Substitutions in a minibinder against TsaE

The target is the tRNA threonylcarbamoyladenosine biosynthesis protein TsaE from Verrucomicrobiae.

Target sequence: MNGSFHAATEAEMIAVGRAFAARLKGGDVVALDGDLGAGKTHFCKGLAAGLGSDDEVTSPTFALVQEYRGGKWPVFHFDWYRLEDAGELLGIGWDDYLDEGGIILVEWSEKFPALLPPSTYVLAFRIQPDGVRHISLSRR

Starting binder sequence: SSREEELKKKYTAAFRRGEFVDVSDFDMETLRIFKKALTDFVLKDPAKEVHLDLFMAVAEQEEALRAAA

Here is the predicted structure of the unmutated complex.
Amino acid sequence: MNGSFHAATEAEMIAVGRAFAARLKGGDVVALDGDLGAGKTHFCKGLAAGLGSDDEVTSPTFALVQEYRGGKWPVFHFDWYRLEDAGELLGIGWDDYLDEGGIILVEWSEKFPALLPPSTYVLAFRIQPDGVRHISLSRR
Amino acid sequence: SSREEELKKKYTAAFRRGEFVDVSDFDMETLRIFKKALTDFVLKDPAKEVHLDLFMAVAEQEEALRAAA
Repeated sequence: MNGSFHAATEAEMIAVGRAFAARLKGGDVVALDGDLGAGKTHFCKGLAAGLGSDDEVTSPTFALVQEYRGGKWPVFHFDWYRLEDAGELLGIGWDDYLDEGGIILVEWSEKFPALLPPSTYVLAFRIQPDGVRHISLSRR
Repeated sequence: SSREEELKKKYTAAFRRGEFVDVSDFDMETLRIFKKALTDFVLKDPAKEVHLDLFMAVAEQEEALRAAA
């Protein structure tokens, strides 16, 4: 599945995330690439709500992983930015999270592309010159 | 405006029916109104699923209108 979206507001980004959640099944991995401030956290707020979770969605940059429960599937939200190597990712249980059958969201996925499963959804977030966010969707 | 509110009501009713709306001939103003109605619908009614394809169709038409400008 390939396509794109535009979001001019936080509300539009949340709405796109909610609509995207309907396409997900347990075990799916979603890579969220793009610069800080491009709307990735608002997209994740919509996505988690679309799966039925009421948990607060925050950036996992310092926590390394956040869990959102209460929805159709657990959601495991990673940020790989602060990880120095793949060994650290494996050490926090990456393989175990993959085996849980939930939804995995990964920010900064380009740090360890070999650890992303085949069929990972890739969402690339860009800020256009007029400030509108462009999101491209592909599947590996 | 009254026209804008009438269009929003029309599109919201279509979303409730699960209808896919063809936006490929919308002008920029109509597309803006449609997108606002779609966004509001998705955020207001968490029990209703909206097809991701509607958001992709809007983005396609936005690109087409930009390319024609």

All structures and outcomes here are computed predictions, and none has been tested by experiment.

The first round makes E63D, and this variant is predicted to be a stronger binder than the baseline, here the starting design. In the binder's third helix, E63 only grazes target H6, which lies on a strand. The shorter D63 forms a hydrogen bond to H6, while binder E62 loses its own. Aspartate may hold its carboxylate in a better position, with less flexibility to give up on binding. E63D is carried forward.

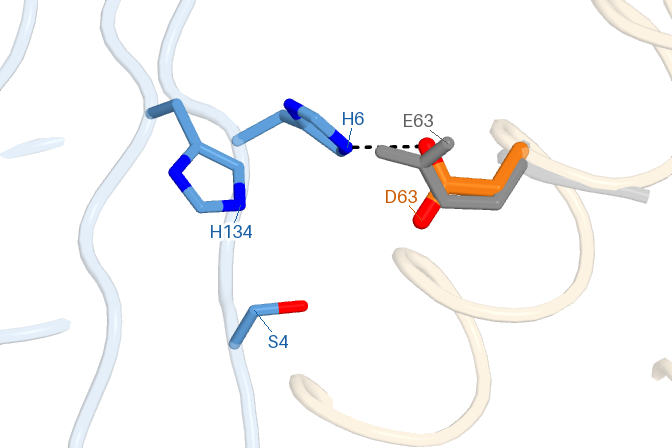
E63D near target S4, H6 and H134, with the old side chain in gray, the new one in orange and target residues in blue. Each close-up shows one of several predicted models, with close polar atoms joined by dashes; the discussion ignores those that don't recur across predictions.

With V42Y in place, the binder is predicted to underperform the baseline by a wide margin. V42, in the binder's second helix, rests against A15 and R18 of a target helix. Tyrosine keeps the A15 contact and the hydrogen bond from its backbone to R18, but its side chain trades R18 for A19. The ring is probably too large for a spot where the helices approach closely. V42 stays.

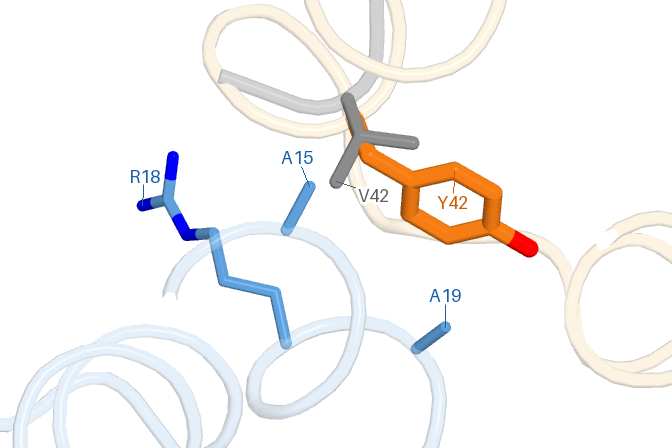
V42Y with target A15, R18 and A19.

The interaction made by the D25E+L52P+F55L+R66K variant is predicted to lose a great deal of strength against the baseline, and no reliable bound arrangement emerges. In the binder's third helix, L52 normally covers target F5, A19, F20 and R23, and F55 covers F5, A15, V16 and A19. Proline can disrupt that helix, and leucine offers less surface than phenylalanine. These are likelier causes than the changes at binder D25, a loop residue off the interface, or the peripheral R66, but this round cannot separate them. All are discarded.

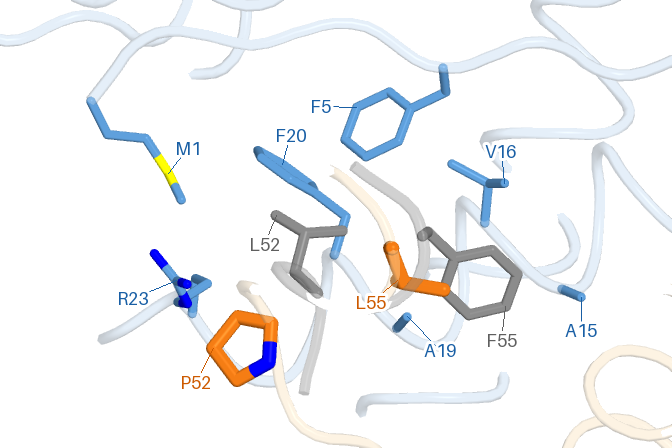
L52P and F55L laid onto the earlier design's pose, with target F5, A15, V16, A19, F20 and R23.

As a result of L52V, predicted affinity holds about level. Valine reaches the same target residues as leucine, F5, A19, F20 and R23, so a slightly smaller aliphatic side chain seems sufficient for this largely hydrophobic patch. The baseline keeps L52.

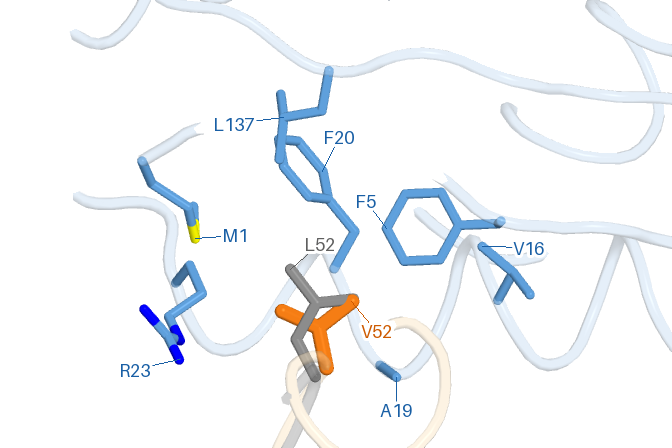
L52V with target F5, A19, F20, R23 and their neighbors.

In a word, the prediction for R66K is neutral. Near the end of the binder's third helix, arginine brushes target H6 and Q128, whereas lysine brushes D130. Both are positive and neither engages the target firmly, which may be why the exchange matters so little. R66 remains.

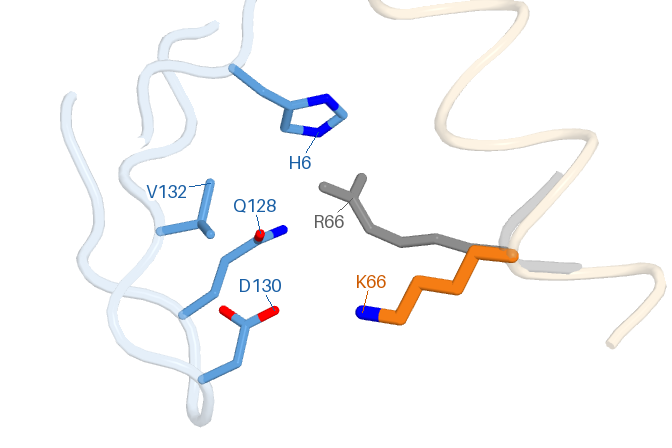
R66K with target H6, Q128, D130 and V132.

Relative to the baseline, F55L+M56P+D63N+R66H is predicted to make a far poorer binder, one that cannot be placed on the target with confidence. The substitutions all fall in the third helix. They shrink the hydrophobic F55, put proline where M56 meets target F5, remove the charge from the residue bonded to target H6, and alter the marginal R66. A proline within the helix is a plausible culprit, though untested alone. F55L appears here and in the earlier proline variant, so its own effect is also unknown. The baseline is unchanged.

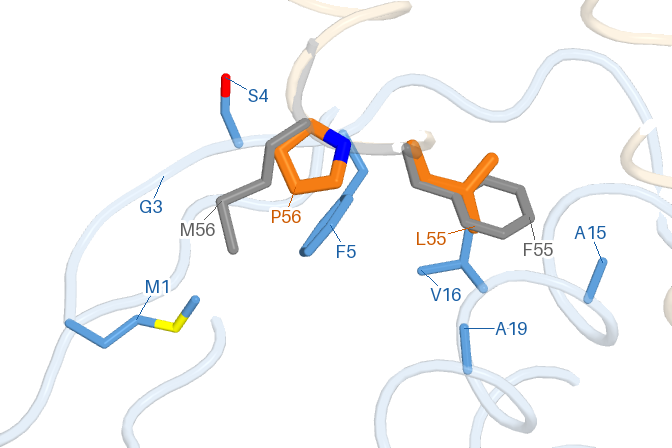
F55L and M56P laid onto the earlier design's pose, with target G3, S4, F5, A15, V16 and A19.

The D25G+D45N+K48A+V58I variant is predicted to be a stronger binder than the baseline. None of the original residues has a lasting contact with the target, and neither does G25 or I58. However, N45 and A48, in the loop between the binder's second and third helices, now hydrogen bond to target R18 through their backbones. The loop may settle more readily around the arginine, and removing K48 may ease repulsion between positive charges. No single substitution can take the credit, and the whole set enters the baseline.

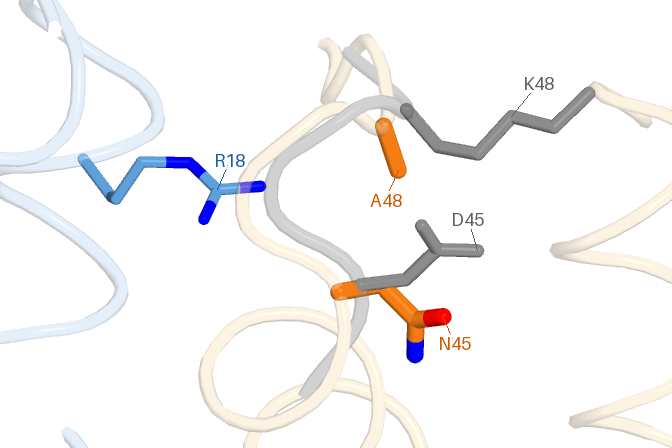
D45N and K48A with target R18.

With D63F in place, the binder is predicted to underperform the baseline. The hydrogen bond from D63 to target H6 disappears, and the phenyl ring finds no stable contact to replace it. Together with E63D, this suggests that the position benefits from a short polar side chain able to bond to the histidine. D63 is retained.

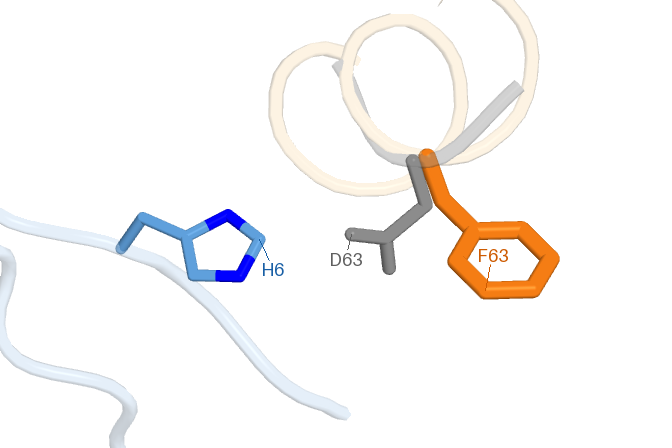
D63F with target H6.

The interaction made by the K35R variant loses predicted strength against the baseline. From the binder's second helix, K35 lies against target E12, forms a salt bridge with it and donates a hydrogen bond to the backbone of target H6. Arginine preserves the E12 interactions but misses that backbone bond. Elsewhere, binder A59 gains a contact with H6 and binder A48 loses its bond to R18. Positive charge alone appears insufficient, and lysine's compact amine may be better suited to bridging strand and helix. K35 stays.

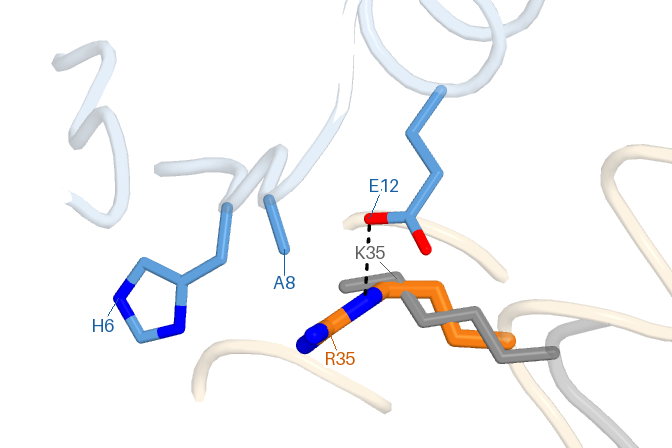
K35R with target H6, A8 and E12.

As a result of F55Q, predicted affinity decreases sharply, and the binder no longer has a well-defined position on the target. In the baseline, the F55 ring sits against target A15, V16 and A19. These nonpolar side chains offer glutamine's amide no hydrogen-bonding partner. Because the substitution is made alone, it is good evidence that this hydrophobic contact anchors the modelled interface. F55 is kept.

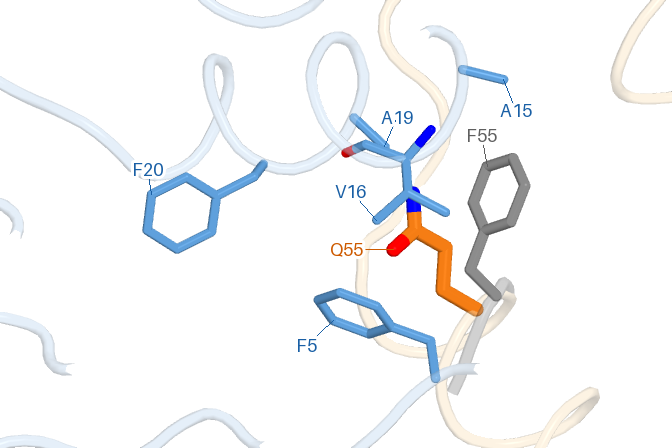
F55Q laid onto the earlier design's pose, with target F5, A15, V16, A19 and F20.

Summed up briefly, the prediction for L43F+L52Q+F55R+E62D is far worse, again without a dependable model of the complex. Binder L43, which fits against target A11, I14 and A15, becomes bulkier, and binder E62, beside target H6, becomes shorter. Meanwhile, positions 52 and 55 present a polar and a charged group to the hydrophobic patch. Given F55Q, arginine at 55 could be enough to explain the loss, although the shares cannot be assigned. None is adopted.

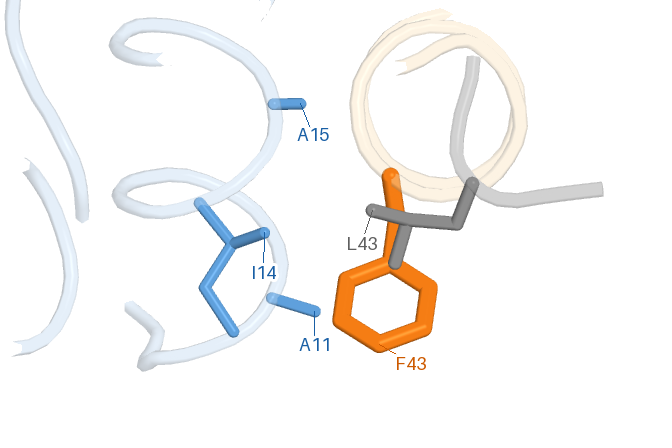
L43F laid onto the earlier design's pose, with target A11, I14 and A15.

Relative to the baseline, L52Y is predicted to make a much poorer binder. Tyrosine retains leucine's contacts, extends to target M1 and L137, and adds a hydrogen bond to R23. At the same time, binder N45 and A48 lose their backbone bonds to target R18, while binder L43 gains one. The larger ring may be displacing the nearby loop, which would fit the tolerance for the smaller valine. Extra contacts at one position evidently need not improve the whole interface. L52 stays.

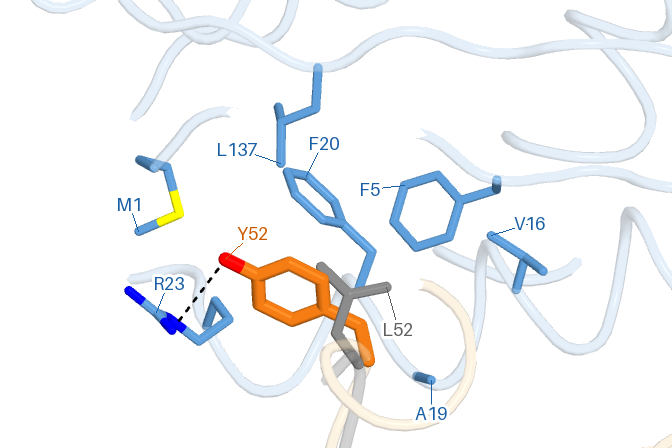
L52Y with target M1, F5, A19, F20, R23 and L137.

The A47P variant is predicted to be a stronger binder than the baseline. Alanine at this loop position has no persistent target contact, whereas proline nestles against target R18, A22 and G50. Binder E49 also comes to lie against A22 and R23, forming a salt bridge with the latter. In exchange, binder T39 and L43 lose touch with target A11, and A48 loses its bond to R18. Proline probably both supplies nonpolar surface and stiffens the loop in a useful shape. A47P joins the baseline.

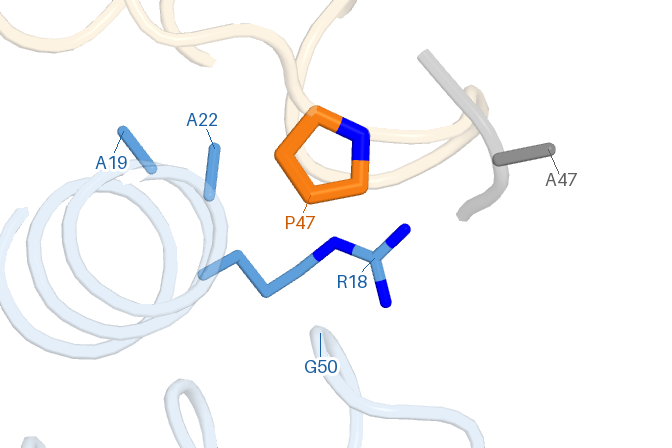
A47P with target R18, A19, A22 and G50, the old binder laid onto the new pose.

With E49R in place, the binder is predicted to roughly match the baseline. At the start of the third helix, arginine keeps the contacts with target A22 and R23, but the salt bridge gives way to two positive charges close together. The contacts do not explain why this costs so little, though solvent may screen the charges. The salt bridge is therefore unlikely to be the main benefit of A47P. E49 remains.

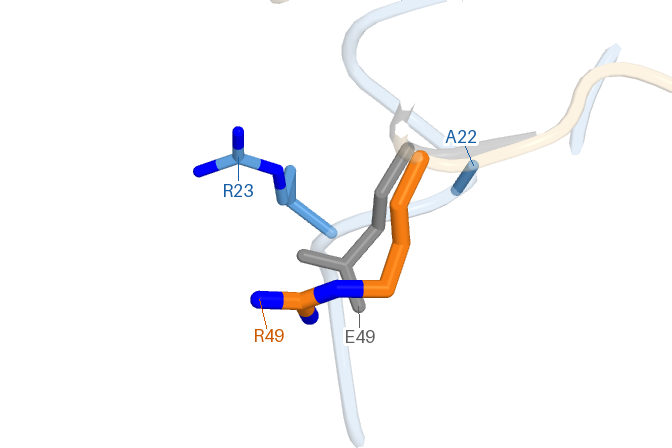
E49R with target A22 and R23.

The interaction made by the H51F variant is predicted to keep about the strength of the baseline. Either ring at this third-helix position only skims target A19. Elsewhere, binder T39 regains target A11 and binder P47 loses A22. The position seems too peripheral for added hydrophobicity to help, and H51 is retained.

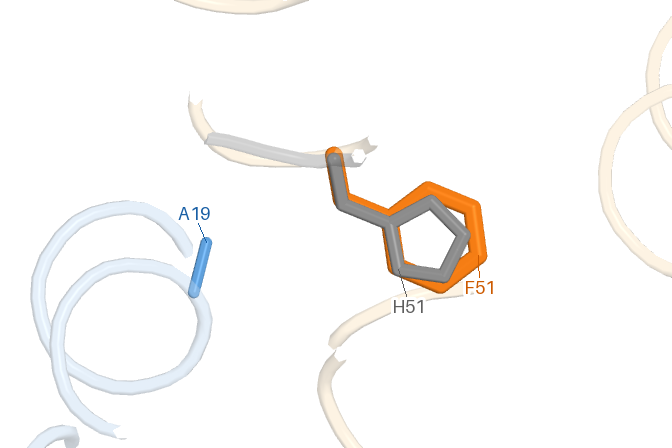
H51F with target A19.

As a result of A48E, predicted affinity holds roughly steady. Alanine in the binder loop lightly touches target A19 and A22, and glutamate brushes only A22. The new carboxylate forms no salt bridge with the target's arginines, which probably explains the lack of gain. A48 stays.

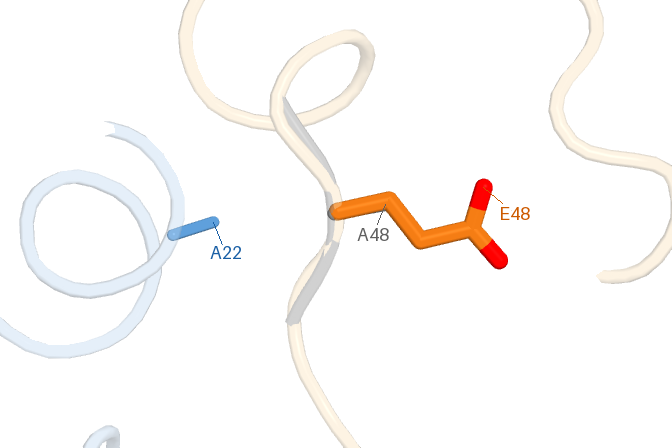
A48E with target A22.

The best design overall is the baseline established by A47P, carrying D25G+D45N+A47P+K48A+V58I+E63D. It is predicted to bind far better than the starting design, with a confidently modelled interface.

Final binder sequence: SSREEELKKKYTAAFRRGEFVDVSGFDMETLRIFKKALTDFVLKNPPAEVHLDLFMAIAEQEDALRAAA

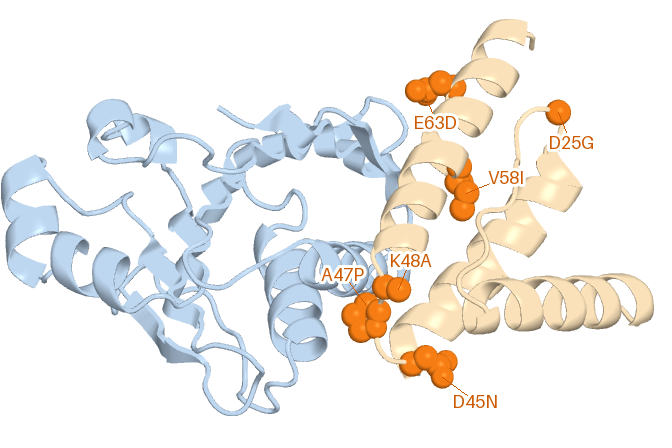
The whole final complex, with the target in pale blue, the binder in pale orange and side chains that differ from the start as orange spheres.

The predictions favor a binder that covers the target helix from E12 to R23 and the adjacent strand around F5 and H6. The center calls for well-fitted hydrophobic side chains: F55 against target F5, A15, V16 and A19, leucine or valine at 52 by target F20, and the compact V42 against target A15 and R18. Binder T39, L43, M56 and A59 extend this surface and D53 pairs with target R23, though none of these is tested alone.

At the edges, the predictions favor lysine at binder 35 to link target E12 with the H6 backbone, and aspartate at 63 to bond to H6, alongside E62. They also favor a loop that offers backbone hydrogen bonding to target R18, as N45 does, and sets P47 against target R18, A22 and G50. Binder positions 48, 49, 51 and 66 tolerate the substitutions tried there individually. The changes to avoid are tyrosine at 42 or 52, a polar side chain at 55, arginine at 35, phenylalanine at 63 and, on less direct evidence, proline within the third helix.